The starting design is a 126-residue nanobody that lies across the helices of its target, a tetratricopeptide repeat protein from Prevotellaceae.

Target sequence: MDLNDMNPVLLVAALTQQIAGQEKRAESCSEDAENKAALSKNLLRRGNLLMQMGDKEGAGKDMQRYLQLNPEKIEELTGEFKAEGREHCR

Starting nanobody: EVQLVESGGGLVQPGGSLRLSCAASGRTSSIGLMAWYRQAPGKGRELVAGIGTGGSTNYADSVKGRFTISRDNAKNTLYLQMNSLRPEDTAVYYCVAVRIGYSPDDPDSLDLVAYWGQGTLVTVSS

In silico complex, binder last:
């Protein structure tokens, strides 16, 4: 994609609007797995754009929310707890 | 790389209190989240509490109202104040720090790396 077609400021604004709607839905229906997955993806997308723009604090908030929604995912970020000598596909 | 050292675990009676500490050192400027996880004997690991760089906190339902996570940014130290302890709180408690990086090759993800301490044992027994 052309960087001019993917203005990061406009993308952050669009994702922010989408995330706000997804968070509102999560407040009323926390069991909506499809909404949870879409929200989680958009948090990672916005976080990456914010890192590109140098906004570490904003990206950190998105990461925190992502891991709050998906607490088990932290185990996928490291292999230290899998160093028991068993064979794994990683 | 980030090094994490936990302390403060021990044996305590039900209803008692403990304060866990986790000192972070190394390349800490890119840490976006610190957290406590615990693992009881024969169980999987579970999130206990987390705190972001902006001070936003979250807690597992099982500890809400009893445990308080906090951080001293000047000392790069994470704390967990544990009050009203119960036998089911018995576990090894792990400090976790999550580093954030930009992911230029995959716009749908963040580059996340988790660093874990070695754990500190908390035993709640009468």
């Amino acid at each position: 994609m052309d960087l001019n077609d993917m203005n990061p400021v406009l993308l952050v604004a669009a994702l922010t609007q989408q995330i706000a709607g997804q968070e509102k839905r999560a407040e009323s229906c926390s069991e909506d797995a499809e909404n949870k997955a879409a929200l989680s993806k958009n948090l990672l997308r916005r976080g990456n754009l914010l890192m590109q723009m140098g906004d570490k604090e904003g990206a950190g908030k998105d990461m925190q929310r992502y891991l709050q929604l998906n607490p088990e995912k932290i185990e996928e970020l490291t292999g230290e707890f899998k160093a028991e000598g068993r064979e794994h596909c990683r | 790389e980030v090094q994490l050292v936990e302390s403060g675990g021990g044996l305590v009676q039900p209803g008692g209190s403990l304060r866990l500490s986790c000192a972070a050192s190394g390349r800490t400027s890119s840490i976006g989240l610190m957290a406590w996880y615990r693992q009881a004997p024969g169980k999987g690991r579970e999130l206990v509490a987390g705190i972001g760089t902006g001070g936003s906190t979250n807690y597992a339902d099982s500890v809400k109202g009893r445990f308080t996570i906090s951080r001293d940014n000047a000392k790069n130290t994470l704390y967990l104040q544990m009050n009203s302890l119960r036998p089911e709180d018995t576990a090894v408690y792990y400090c976790v720090a999550v580093r954030i990086g930009y992911s230029p090759d995959d716009p749908d993800s963040l580059d996340l790396v988790a660093y874990w301490g070695q754990g500190t044992l908390v035993t709640v027994s009468s």

The binder's CDR3 loop supplies much of the interface. Its Val98, Ile100, Leu110 and Leu112 gather around the target's Met63, while its Tyr102 rests on target Asn48, Met51 and Gln52, and its Asp108 pairs with target Arg45. CDR1 adds Leu33 to the hydrophobic cluster, CDR2 reaches the target's Gln64 and Gln68, and the framework covers target Ile74 and Phe81.

All structures and binding effects here are model predictions, so experiments might show something different. Each trial makes one or more swaps in the parent sequence, meaning the best design up to that point.

## Trial 1: Larger side chains

What happens with glycine 54 to tryptophan in CDR2, plus serine 103 to leucine and serine 109 to methionine in CDR3? Predicted affinity is much lower. In the parent sequence, Ser103 hydrogen-bonds through the backbone to target Asn48, while Gly54 and Ser109 only graze the target. The variant has no reliable placement. Crowding is plausible, but no single swap can be blamed.

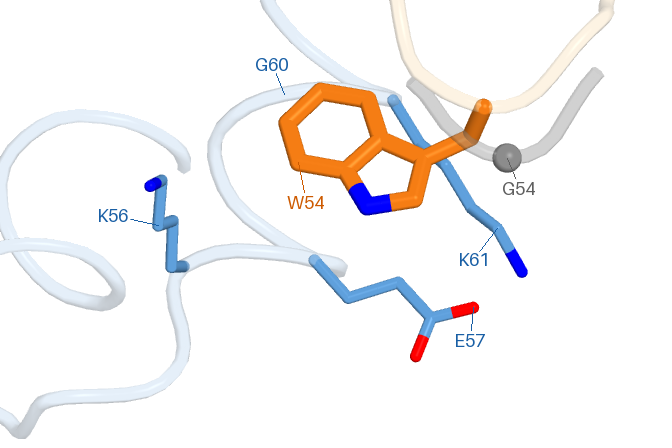
Glycine 54 to tryptophan, with the old residue in gray, the new one in orange, and target Lys56, Glu57, Gly60 and Lys61 in blue. Only one of the repeated predictions is pictured each time, with dashes for its possible hydrogen bonds; the description keeps to bonds found in a majority of the models.

## Trial 2: Along CDR3

How does CDR3 take tyrosine 102 to glutamine, proline 107 to tryptophan and leucine 112 to valine? The calculation strongly disfavors the set. It shrinks two packing residues, Tyr102 on target Met51 and Leu112 on target Met63 and Leu77, and adds bulk where Pro107 skims target Arg45. Any of these could matter, and the new binding geometry is uncertain.

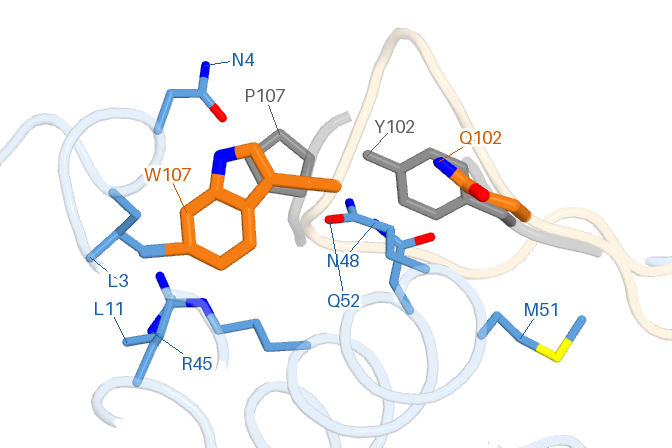
Proline 107 to tryptophan and tyrosine 102 to glutamine, with target residues including Arg45, Asn48, Met51 and Gln52.

## Trial 3: A charge reversal

What about aspartate 108 to lysine, alone in CDR3? This gives far lower predicted affinity. Asp108 lies against target Lys41 and forms a salt bridge with target Arg45. Lysine would bring a positive charge to an already positive patch, so repulsion is a likely reason that no convincing complex emerges.

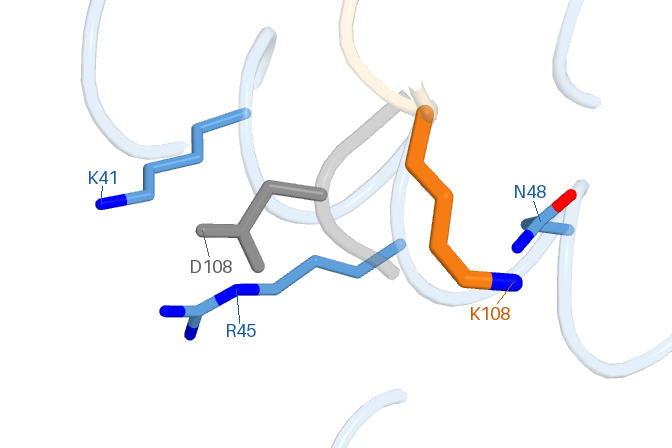
Aspartate 108 to lysine, overlaid on the parent's pose beside target Lys41, Arg45 and Asn48.

## Trial 4: Ring to branch

Does tyrosine 102 to leucine suit CDR3? No, it is heavily disfavored by the calculation. The tyrosine covers target Asn48, Met51 and Gln52, a partly polar surface that a branched hydrocarbon may fit poorly. With no dependable pose for the variant, that remains a guess.

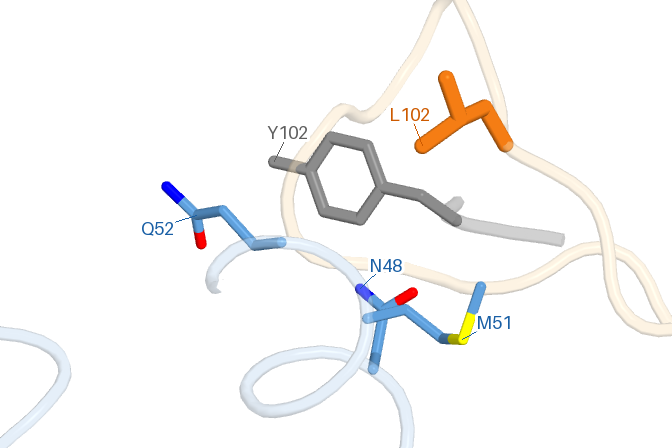
Tyrosine 102 to leucine, overlaid on the parent's pose beside target Asn48, Met51 and Gln52.

## Trial 5: A hydroxyl at 98

What does valine 98 to serine do near the start of CDR3? Predicted affinity drops sharply. Val98 sits against target Met63, and the serine variant cannot be placed with confidence. A hydroxyl in these oily surroundings probably gives up water without finding a hydrogen-bond partner in return.

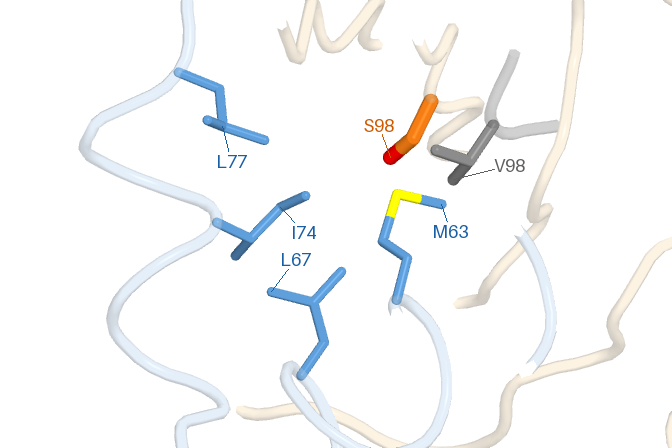
Valine 98 to serine, with target Met63, Leu67, Ile74 and Leu77.

## Trial 6: Arginine in CDR2

Does threonine 53 to arginine make a difference? Predicted affinity is about the same, and the swap is not kept. Thr53 brushes target Glu57, so a salt bridge might seem within reach, but the arginine makes no lasting contact with the target. A nearby opposite charge does not guarantee a pairing.

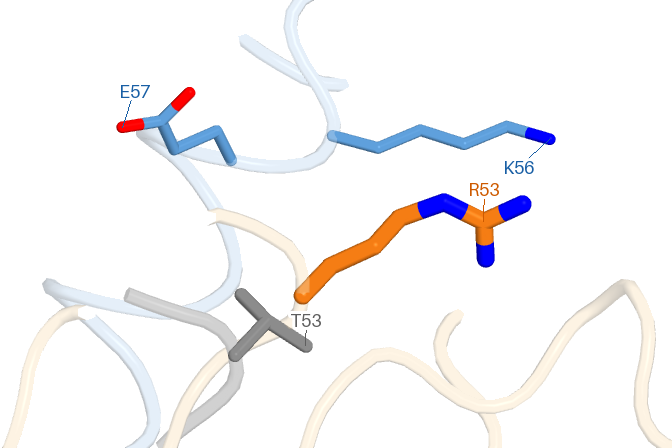
Threonine 53 to arginine, with target Lys56 and Glu57.

## Trial 7: Proline at 102

How does tyrosine 102 to proline fare in CDR3? The calculation is roughly indifferent, so the parent sequence stays. Of the tyrosine's contacts, proline keeps only target Met51. Binder Asp106 gains a backbone hydrogen bond to target Asn48, while framework Leu47 leaves target Pro71. The aromatic ring is evidently dispensable, and loop shape may be what separates proline from leucine here.

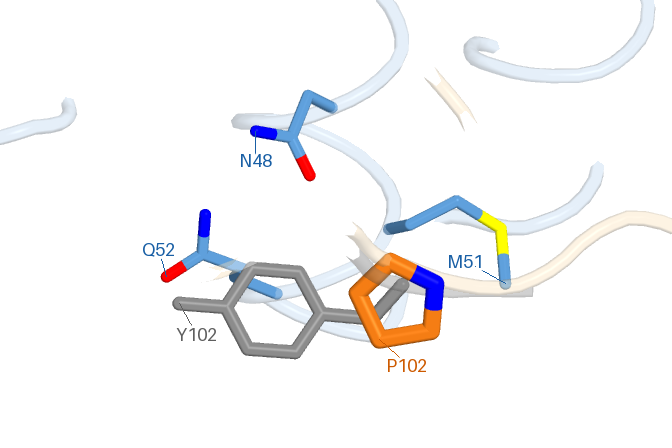
Tyrosine 102 to proline, with target Asn48, Met51 and Gln52.

## Trial 8: Two acids and a serine

What comes of glycine 32 to serine and leucine 33 to aspartate in CDR1, with serine 109 to glutamate in CDR3? Predicted affinity is lower. Gly32 and Ser109 make only glancing contact, whereas Leu33 nestles against target Met63, Gln64 and Leu67. A charge on that largely hydrophobic patch is the natural suspect, though the swaps come together and the resulting pose is unclear.

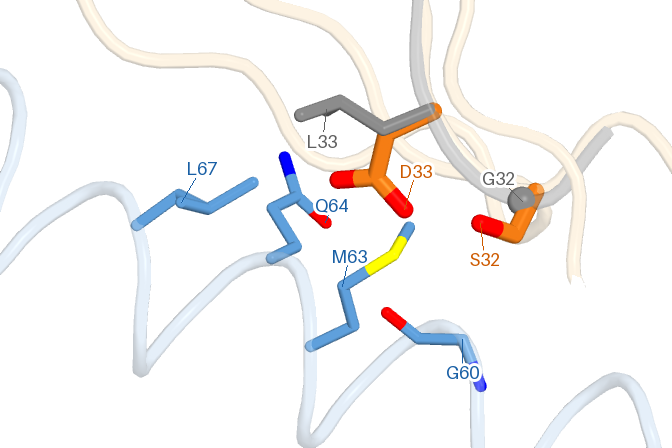
Leucine 33 to aspartate and glycine 32 to serine, overlaid on the parent's pose beside target Gly60, Met63, Gln64 and Leu67.

## Trial 9: Two serines and a proline

Is serine 56 to methionine in CDR2 favored alongside serine 103 to leucine and proline 107 to asparagine in CDR3? The trio is strongly disfavored by the calculation. Ser56 and Ser103 make backbone hydrogen bonds to target Gln64 and Asn48, respectively, and Pro107 hardly meets the target. Such bonds can survive a side-chain change, so without a trustworthy new pose the contacts leave this result unexplained.

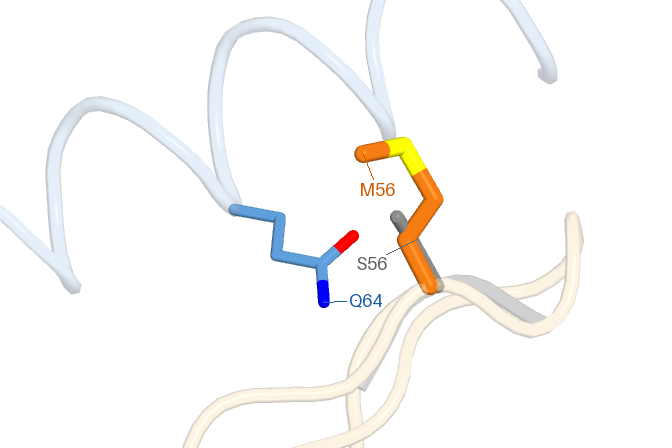
Serine 56 to methionine, overlaid on the parent's pose beside target Gln64.

## Trial 10: Moving the rings

What if serine 29 to tyrosine in CDR1 joins isoleucine 100 to histidine and tyrosine 102 to valine in CDR3? Predicted affinity falls a long way. Ser29 just reaches target Lys56, but Ile100 fits against target Met51, Ala59 and Met63, with Tyr102 also on that Met51. The more polar histidine may suit this surface badly, although the variant's position is unresolved and the other swaps could contribute.

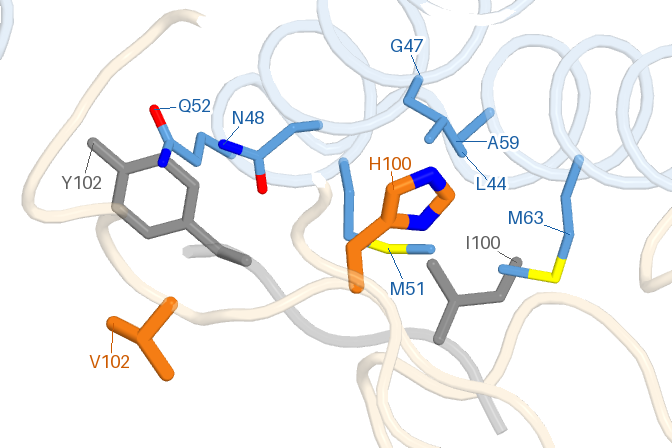
Isoleucine 100 to histidine and tyrosine 102 to valine, with target residues including Asn48, Met51, Ala59 and Met63.

## Trial 11: One more carbon

Does a swap as mild as valine 96 to isoleucine, at the base of CDR3, matter? It does, and predicted affinity is much lower. Val96 presses against target Ile74, while the variant finds no clear binding position. There may be no room for another carbon, either at the interface or within the nanobody.

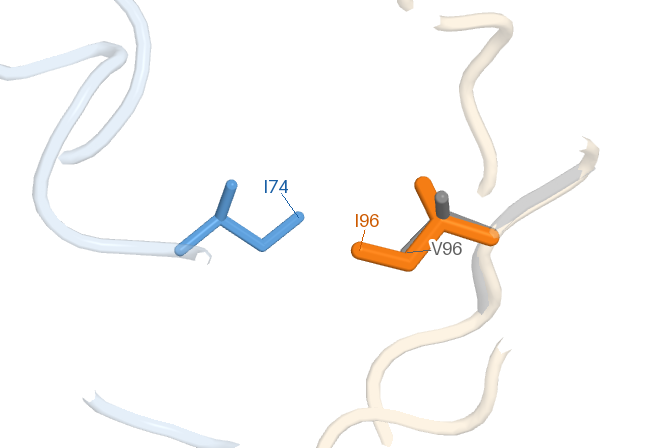
Valine 96 to isoleucine, overlaid on the parent's pose beside target Ile74.

## Trial 12: New charges in CDR3

How about asparagine 58 to histidine in CDR2, with tyrosine 102 to arginine and proline 107 to glutamate in CDR3? The calculation disfavors them by a wide margin. Asn58 leans on target Gln68, and Tyr102 and Pro107 lie around target Asn48. Adding charges and removing a rigid proline could reshape CDR3, but the modelled complex is too uncertain to say.

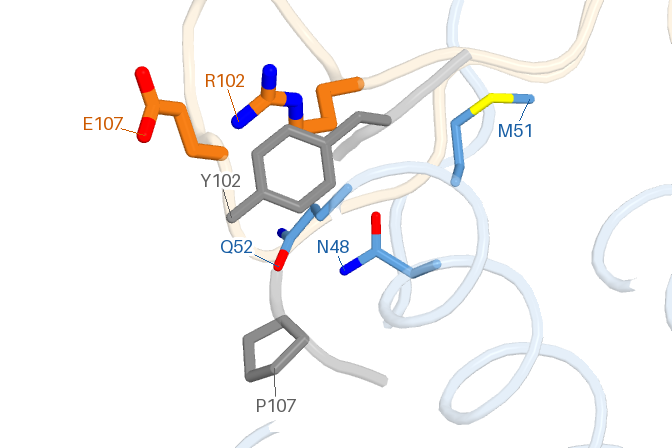
Tyrosine 102 to arginine and proline 107 to glutamate, with target Asn48, Met51 and Gln52.

## Trial 13: The CDR3 leucines

What follows from serine 103 to threonine, leucine 110 to asparagine and leucine 112 to tyrosine? The result is far lower predicted affinity. Leu110 spans target Leu44, Gly47, Asn48 and Met63, and Leu112 bridges target Met63 and Leu77. Making both more polar plausibly disrupts the hydrophobic cluster. No credible pose confirms this, and the swap at 103 may share the blame.

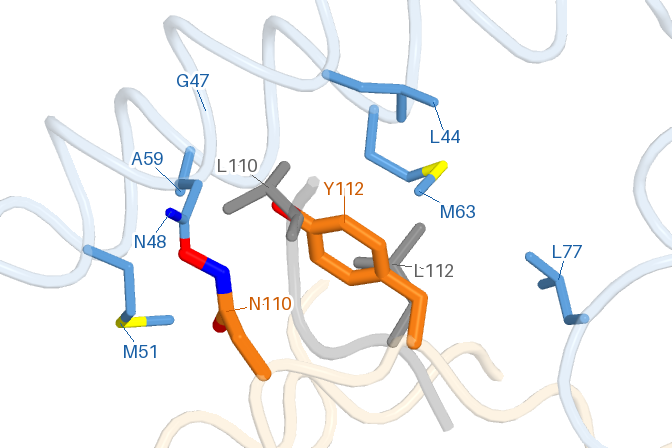
Leucine 112 to tyrosine and leucine 110 to asparagine, with target residues including Leu44, Asn48, Met63 and Leu77.

## Trial 14: A side chain at 52

What does glycine 52 to threonine do in CDR2? Predicted affinity is higher, and this variant replaces the starting design as the parent sequence. Where glycine only grazes target Gln64, threonine hydrogen-bonds to target Glu57 and fits against Gly60, Lys61 and Gln64 on the same helix. With both a hydroxyl and a methyl group, it seems well matched to this partly polar surface.

Its neighbors join in. Binder Gly50 and Gly54 gain backbone hydrogen bonds to target Gln64 and Glu57, respectively, and binder Ser56 meets target Lys61. These gains apparently outweigh binder Leu47 leaving target Pro71 and binder Val98 leaving target Met63.

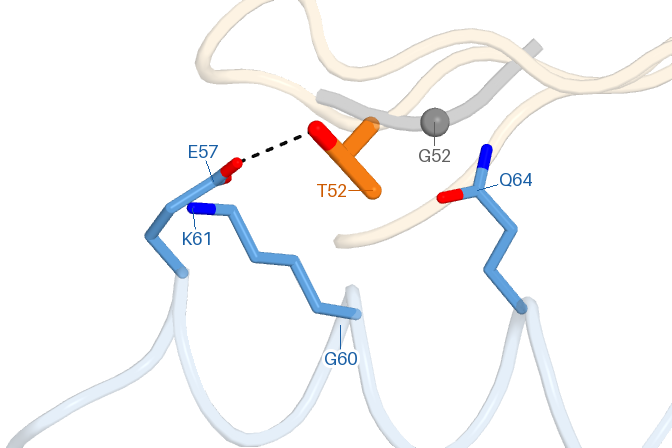
Glycine 52 to threonine, with target Glu57, Gly60, Lys61 and Gln64.

## Trial 15: Redistributing bulk

How does CDR3 respond to valine 98 to leucine, tyrosine 102 to glycine and leucine 110 to valine? The combination is favored by the calculation, and all three swaps carry forward. Leu98 lightly touches target Met63, Leu67 and Leu77, where valine skims target Ile74 and Leu77. Gly102 gives up nearly all the tyrosine's contact. Val110 keeps target Asn48 but trades target Gly47 and Met51 for Leu44.

The whole binder also shifts. Its Ser29 and framework Arg45 gain backbone hydrogen bonds to target Lys56 and Glu75, respectively, while CDR2 loses some contacts with target Lys61 and Gln64. The benefit may come from this new seating, and it cannot be assigned to one swap.

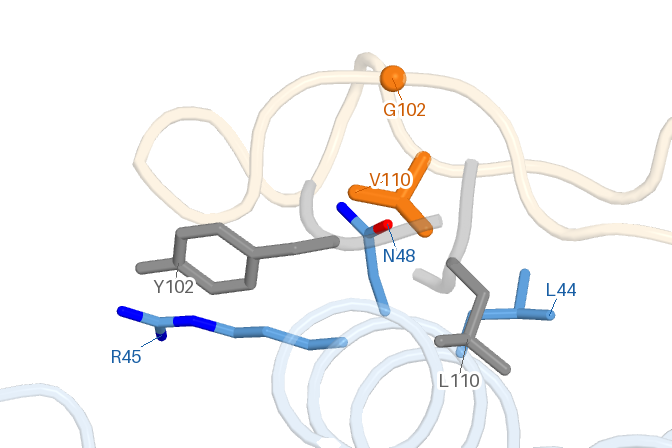
Leucine 110 to valine and tyrosine 102 to glycine, with the old binder overlaid on the new pose beside target Leu44, Arg45 and Asn48.

## Trial 16: A swap in each loop

What happens with isoleucine 31 to tryptophan in CDR1, threonine 52 to valine in CDR2 and leucine 112 to glutamate in CDR3? Predicted affinity drops steeply. Ile31 is peripheral, but Thr52 bonds to target Glu57, and Leu112 now sits among target Leu44, Met63, Tyr66, Leu67 and Leu77. Losing the hydroxyl and burying a charge are both likely costs, though no reliable structure shows either.

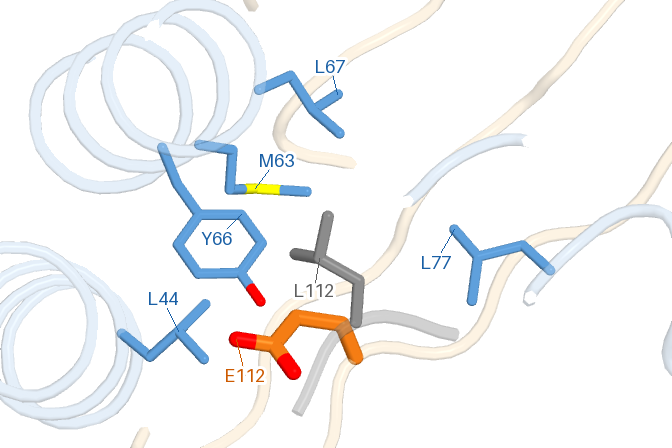
Leucine 112 to glutamate, overlaid on the parent's pose beside target Leu44, Met63, Tyr66, Leu67 and Leu77.

## Trial 17: Glycine at 52 again

With the binder reseated, how does threonine 52 to glycine fare in CDR2? The calculation disfavors it, so threonine stays. The bond to target Glu57 and the packing along that helix disappear, leaving a faint touch on target Gln64. Binder Gly54 loses its bond to Glu57 too, which suggests that Thr52 helps hold the surrounding loop in place.

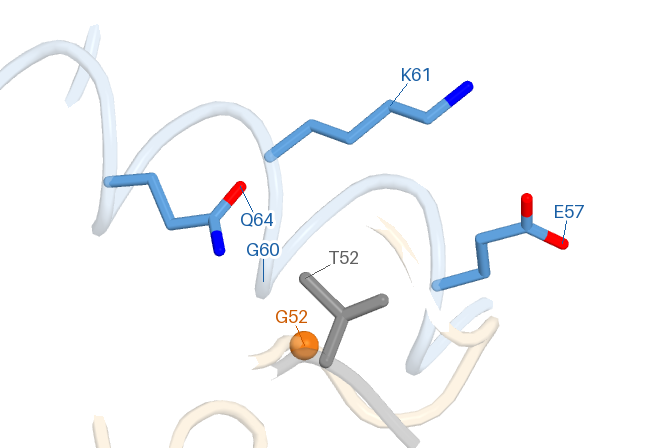
Threonine 52 to glycine, with target Glu57, Gly60, Lys61 and Gln64.

## Trial 18: Tryptophan at 53

And threonine 53 to tryptophan, next door in CDR2? This brings higher predicted affinity, and the swap enters the parent sequence. Both residues rest on target Lys56, but the broad ring may cover more of the lysine's hydrocarbon stem. Binder Ser56 also gains a hydrogen bond to target Glu57. The flexible arginine, tried here in an earlier parent, finds no such stable contact.

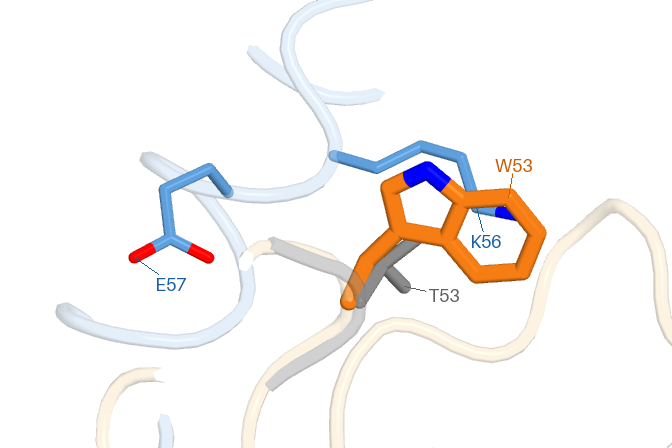
Threonine 53 to tryptophan, with target Lys56 and Glu57.

## Trial 19: Two smaller, one larger

What is the effect of threonine 52 to serine in CDR2, with leucine 98 to alanine and leucine 112 to phenylalanine in CDR3? Predicted affinity is lower, and the parent sequence stands. Ser52 retains only target Gly60, and neither it nor binder Gly54 bonds to target Glu57. Ala98 scarcely reaches target Met63. Phe112 keeps most of the leucine's partners, exchanging target Leu77 for Lys73 and Ile74.

New backbone hydrogen bonds from binder Asp108 and Val110 to target Lys41 apparently do not compensate. The looser CDR2 is a plausible cause, but the swaps are not tested separately.

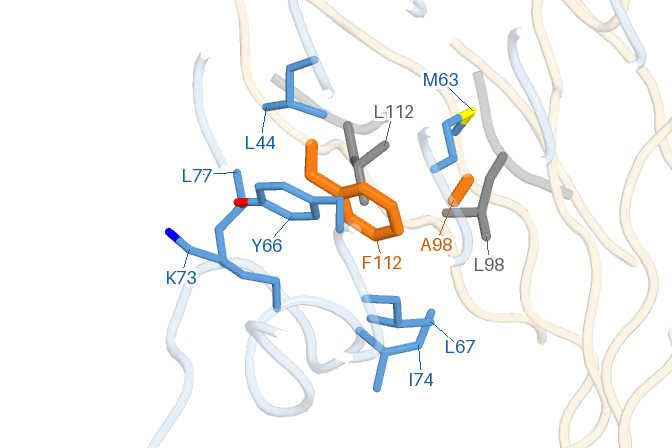
Leucine 112 to phenylalanine and leucine 98 to alanine, with target residues including Met63, Tyr66, Lys73, Ile74 and Leu77.

## What this target wants

The best design comes from trial 18, with far higher predicted affinity than the start. It carries glycine 52 to threonine, threonine 53 to tryptophan, valine 98 to leucine, tyrosine 102 to glycine and leucine 110 to valine.

Final nanobody: EVQLVESGGGLVQPGGSLRLSCAASGRTSSIGLMAWYRQAPGKGRELVAGITWGGSTNYADSVKGRFTISRDNAKNTLYLQMNSLRPEDTAVYYCVALRIGGSPDDPDSVDLVAYWGQGTLVTVSS

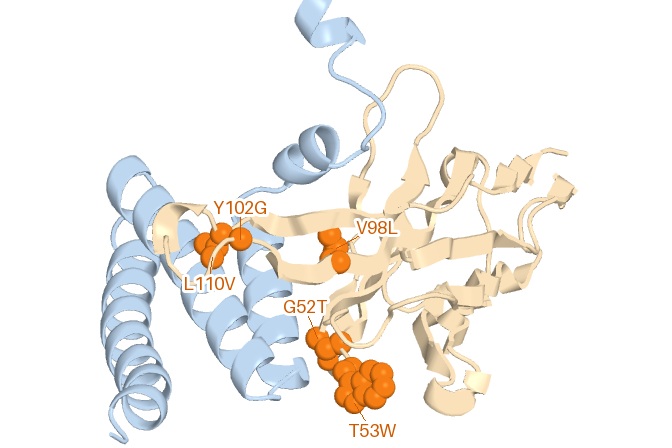
The final complex, with the target in pale blue, the binder in pale orange and the side chains that differ from the start as orange spheres.

In CDR2, the predictions favor threonine at 52, bonding to target Glu57 while packing along its helix, and tryptophan at 53, lying on target Lys56. Single swaps support both choices.

Around the target's Leu44, Met63, Leu67, Ile74 and Leu77, they favor aliphatic side chains: the binder's Leu33, Leu98, Ile100, Val110 and Leu112, backed by framework Tyr37 and Trp116. Size matters too, since valine is much preferred to isoleucine at binder position 96. Beside target Lys41 and Arg45, they favor an acid at binder position 108, which ends up paired with Lys41. Binder position 102 can do without its aromatic ring, accepting proline or, in combination, glycine, although leucine is strongly disfavored.

The clearest things to avoid, according to the calculation, are lysine at binder position 108, serine at 98 and a return to glycine at 52. Polar or charged residues at 33, 100, 110 and 112 also look risky, though that evidence comes only from combined swaps.